Biochemist: One leucine on a target strand sits among several binder side chains. The target is an invasin domain 3-containing protein from Pseudomonas, possibly just one domain, and the binder is an 85-residue minibinder.

Target: FKGSALGTLKGTVTLTAGPIAAARSTLTAAPNKIIAGGGAISVLTLTAKDAEDNPISDIASKLSFSVKNDSGADAGSDITVTALTESAPGVYKANLSGTKADTWTVTPLFESAALDLEEKVIVEPGAV

Starting binder: SEIELEVVFPDGVRLPITISADDYEYEAGETRTRQTKYGDVTVTIDENGNITANAPNIPKGEKERRELLKYIAALIRRLLRRRSQ

Structural biologist: That is target L15, in the strand from T12 to T16, which pairs with binder strands 1 and 5. Just before it comes a loop carrying L9. All the structures here are models, and the binding effects are predicted by scoring them, not measured.

Biochemist: What does I51K+A53W+I58Y do to the binder?

Structural biologist: It gives a far poorer predicted binder, with no reliable docking arrangement. I51 originally lies against target L9 and V13, A53 pairs with the target backbone, and I58 touches L15. Charge and bulk probably fit badly here, though the three effects are inseparable.

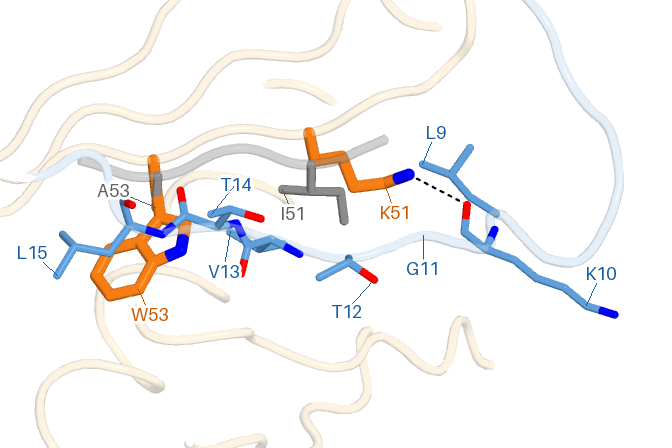
Binder A53W and I51K beside target L9 through L15, with old side chains gray, new ones orange and target residues blue. In every panel, a dashed line is a polar contact in that particular model; the description keeps to bonds found in a majority of the models.

Biochemist: And V7N alone?

Structural biologist: The modelled interface deteriorates, and the binder's placement becomes uncertain. V7, on strand 1, rests against target V13 and L15. Asparagine is similar in size but polar, so this spot seems to need a hydrophobic group.

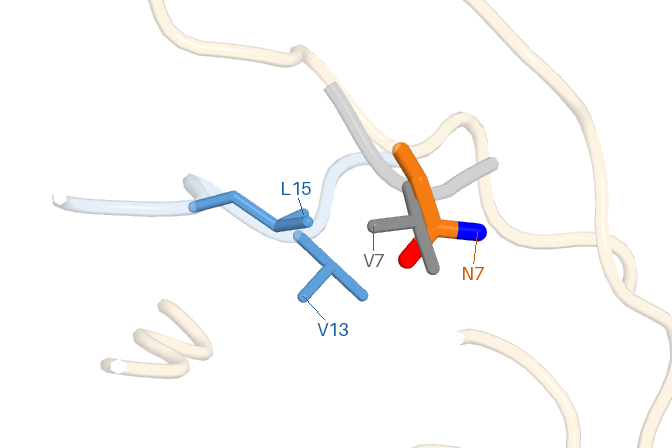
Binder V7N with target V13 and L15.

Biochemist: How does E6K+V8A+E47A fare?

Structural biologist: It is superior by the score and becomes the working design. Binder positions 6 and 8 keep their backbone hydrogen bonds to the target strand. Position 8 stops touching target T12 and loop position 47 leaves target L6, while binder R14 gains a hydrogen bond to T12. No single mutation can take the credit.

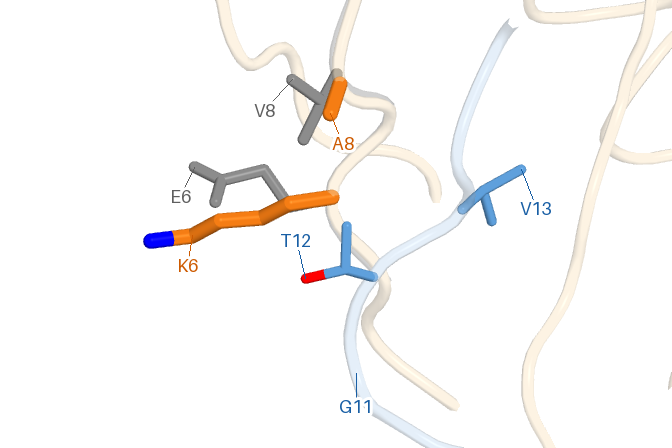
Binder V8A and E6K beside target G11, T12 and V13.

Biochemist: From there, A8G+E25Q+K60L?

Structural biologist: That is predicted to be very harmful, and no convincing complex emerges. A8 normally pairs with target V13 and L15, E25 grazes target S4, and K60 hydrogen-bonds to target N54. Glycine may loosen the strand, and leucine cannot make that side-chain bond. Either could matter.

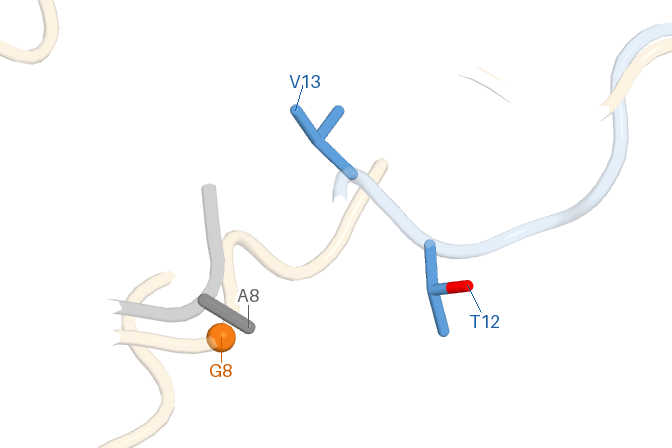
Binder A8G near target T12 and V13.

Biochemist: What about L5V?

Structural biologist: It is a poorer predicted binder. On strand 1, valine still meets target G11 and V13, as leucine does, and adds T12. The contacts don't explain the decline, though leucine's longer reach may fill the space better.

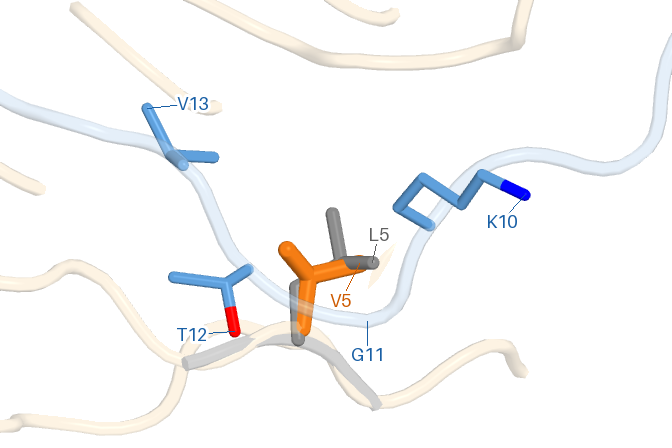
Binder L5V with target K10 through V13.

Biochemist: And I58V?

Structural biologist: The modelled interface improves, so this is the new working design. The loop residue keeps its contact with target L15 and its backbone bond to target N54, and now also nestles against that asparagine. Binder A53 reaches L15 and binder N57 meets target E52, although K60 loses its bond to target N54. Removing one methyl group may let the loop settle more snugly.

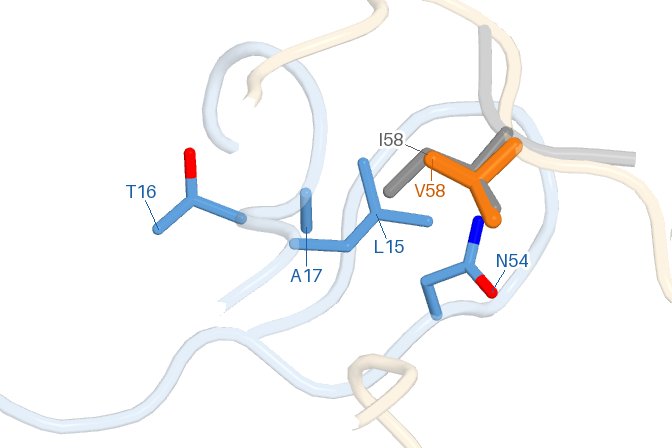
Binder I58V among target L15, T16, A17 and N54.

Biochemist: Does A8E change anything?

Structural biologist: It is predicted to be harmless but no help, so alanine stays. The backbone bonds to target V13 and L15 persist. Binder R14 lets go of target T12, while binder E25 touches target S4. Position 8 apparently contributes mainly through its backbone, and the R14 bond looks dispensable.

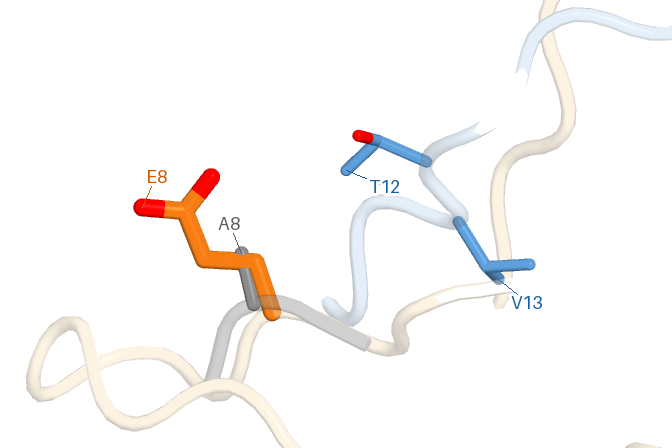
Binder A8E next to target T12 and V13.

Biochemist: What happens with Y24W+A55T?

Structural biologist: The mutant is inferior by the score. Tryptophan still leans on target L9 but lacks tyrosine's hydrogen bond to that backbone. Position 55, on strand 5, only brushes the target before and after, yet nearby binder A53 loses L15 and binder N54 loses its bonds to target T16. The cost could come from either site.

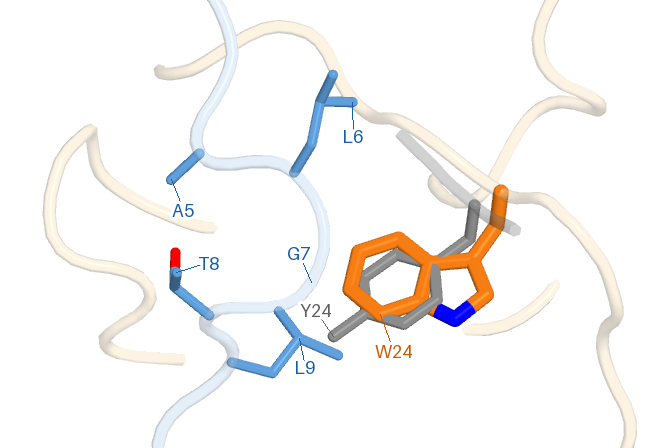
Binder Y24W beside target A5 through L9.

Biochemist: And K6D?

Structural biologist: The modelled interface holds steady, and lysine stays. Aspartate makes the same backbone bonds to target G11 and V13. Those bonds need no particular side chain, which probably explains why reversing the charge matters so little.

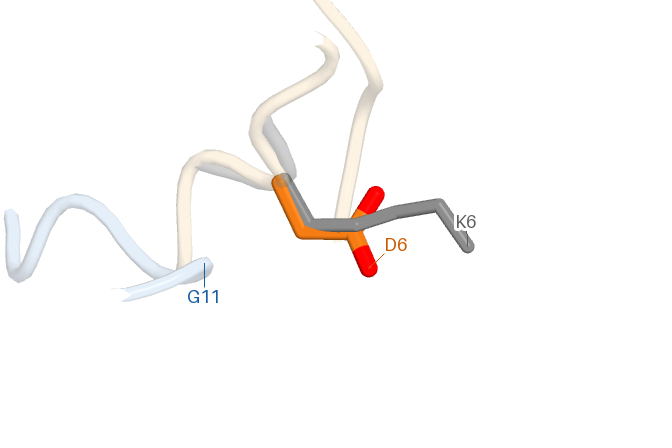
Binder K6D near target G11.

Biochemist: How about F9M+L68M?

Structural biologist: That makes a much poorer predicted binder. Both methionines touch target L15, which F9 contacts from strand 1 and L68 only skims from the helix. But the binder shifts. Its E2 and E4 now pair with target L9, while V7 loses target V13, P10 loses A17 and R14 loses T12. Perhaps the rigid ring holds the alignment in a way flexible methionine cannot, though F9M never appears alone.

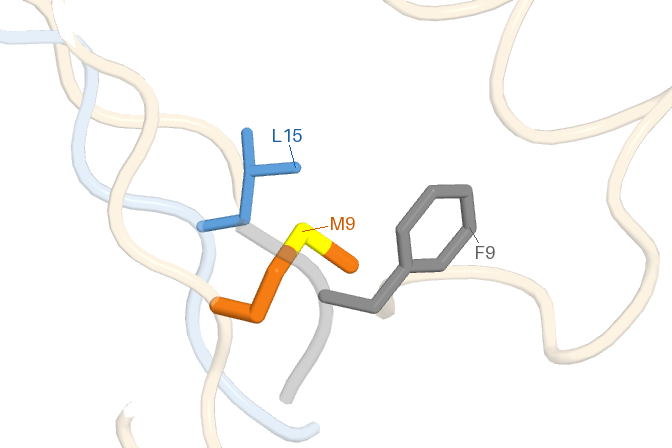
Binder F9M with target L15.

Biochemist: What comes of N54S+K60H?

Structural biologist: The pair is predicted to be helpful and joins the working design. Serine gives up the asparagine's hydrogen bonds to target T16 and A17, keeping only a light touch on the strand. At position 60, lysine bonds to the backbone of target D53 and rests on target N54. Histidine bonds to the E52 backbone instead, and both rests on and bonds to target N54. That fit may outweigh the lost bonds, but serine could contribute too.

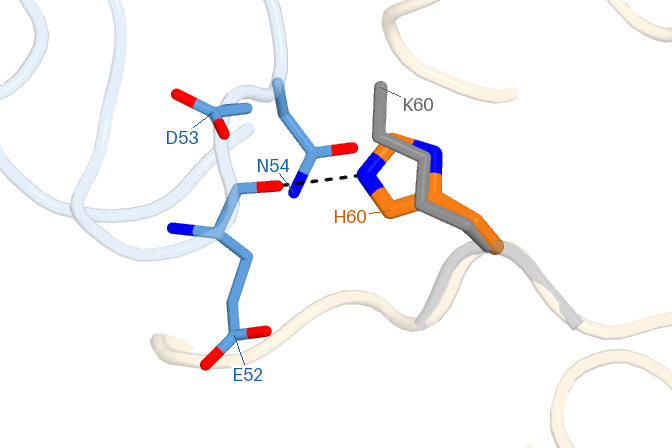
Binder K60H beside target E52, D53 and N54.

Biochemist: Then E27T+V58K+H60K?

Structural biologist: The modelled interface deteriorates sharply. T27 gains a contact with target K2, and K58 keeps L15 while bonding to the backbone of target T16 and E52. However, positions 58 and 60 both stop nestling against target N54, binder V7 and I72 lose L15, and N57 loses E52. The new polar contacts seem a poor trade for close packing.

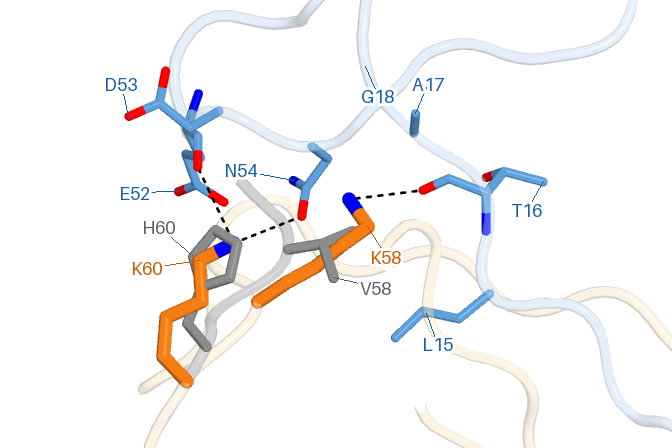
Binder V58K and H60K with target L15 through G18 and E52 through N54.

Biochemist: What of K6D+A28G+V58P?

Structural biologist: It is far inferior by the score. D6 keeps the strand pairing, and position 28 has no stable target contact either way. Proline retains the backbone bond to target N54 but loses valine's packing there and on L15, despite new contacts from binder I3 and P10. Since K6D alone is neutral earlier, suspicion falls on the proline or glycine.

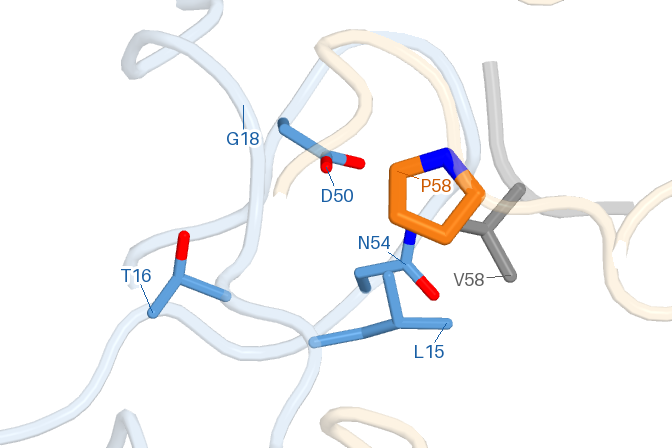
Binder V58P near target L15, T16, G18, D50 and N54.

Biochemist: And K6D+V58T+G61P?

Structural biologist: This is predicted to be strongly harmful. D6 and T58 preserve their predecessors' contacts, and position 61 stays clear of the target. Binder V7 loses target L15, while I3 gains target L9. The contacts explain little, but a hydroxyl beside L15 may be unwelcome, or proline may distort the loop.

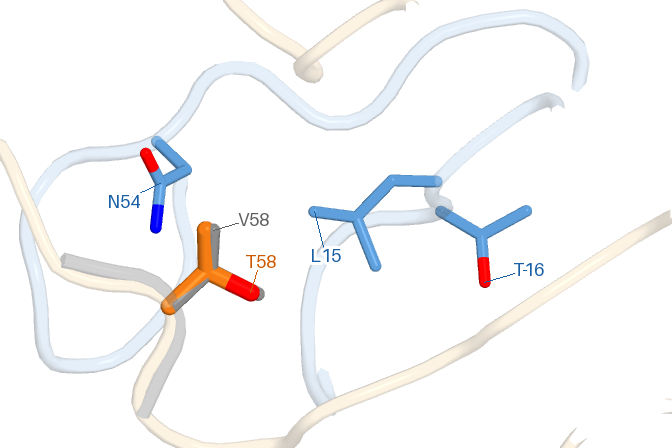
Binder V58T with target L15, T16 and N54.

Biochemist: How does D11N+Y24G+V58F turn out?

Structural biologist: It is a far poorer predicted binder, and the model cannot place it confidently. In the working design, D11 touches target P55, Y24 covers L9, and V58 fits against L15 and target N54. Glycine removes a ring from one hydrophobic patch, while phenylalanine may overfill the other.

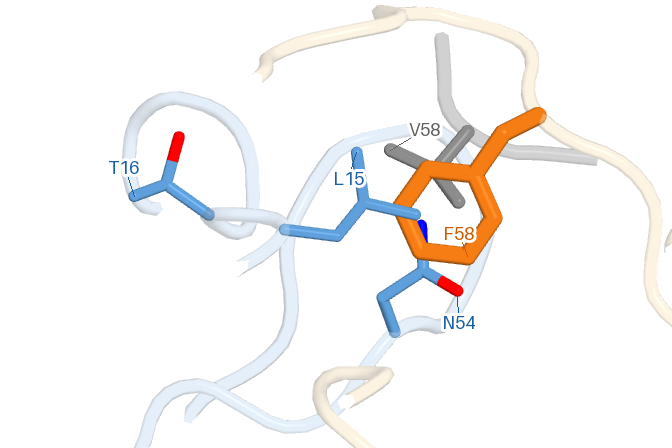
Binder V58F beside target L15, T16 and N54.

Biochemist: And E4K+I76R+R83Q?

Structural biologist: The modelled interface deteriorates badly, leaving no dependable binding geometry. Beforehand, E4 just brushes target G11, helix residue I76 just brushes V13, and R83 makes no stable contact. Such slight contacts don't explain it, although arginine might disrupt the binder's own hydrophobic packing.

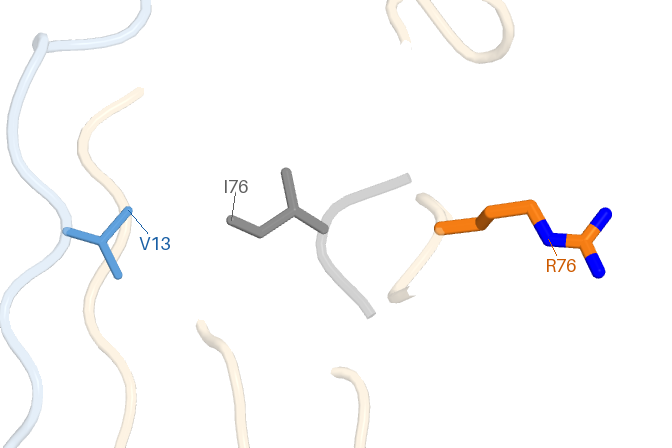
Binder I76R near target V13, with the mutant laid onto the working design's pose.

Biochemist: Which design comes out best overall?

Structural biologist: The one carrying E6K+V8A+E47A+N54S+I58V+K60H. It is a far better predicted binder than the start, with a confidently modelled interface.

Final binder: SEIELKVAFPDGVRLPITISADDYEYEAGETRTRQTKYGDVTVTIDANGNITASAPNVPHGEKERRELLKYIAALIRRLLRRRSQ

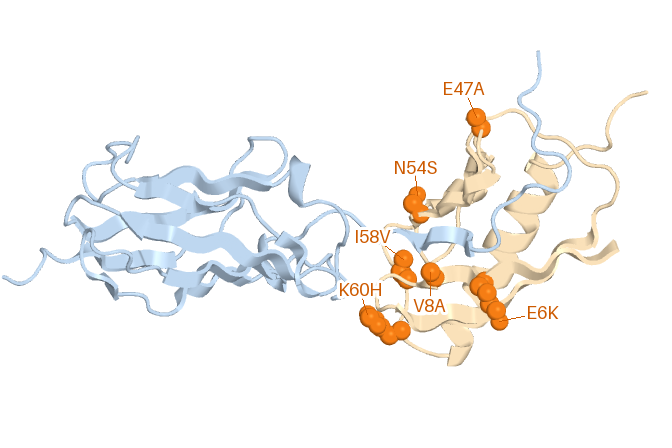
The final complex, with the target pale blue, the binder pale orange and side chains that differ from the start as orange spheres.

Biochemist: So what does this target want from a binder?

Structural biologist: The predictions favor backbone pairing along target K10 to T16, supplied by binder positions 6, 8, 49, 51 and 53. Positions 6 and 8 tolerate charge. Hydrophobic side chains cover the target beside that pairing: binder L5, V7 and I51 on V13; V7, F9, P10, V58 and I72 on L15; and Y24, Y26, I45, I51 and L80 on L9. Against the target's E52 to N54 loop, the predictions favor a small, nonpolar valine at 58 and histidine at 60, the latter alongside serine at binder position 54.

They disfavor a polar residue at 7 and shortening leucine 5 to valine. Less certainly, because these come from combined mutations, they argue against losing the rings at 9 and 24, glycine at 8, charge at 51 or 76, bulk at 53, and aromatic, polar or proline residues at 58.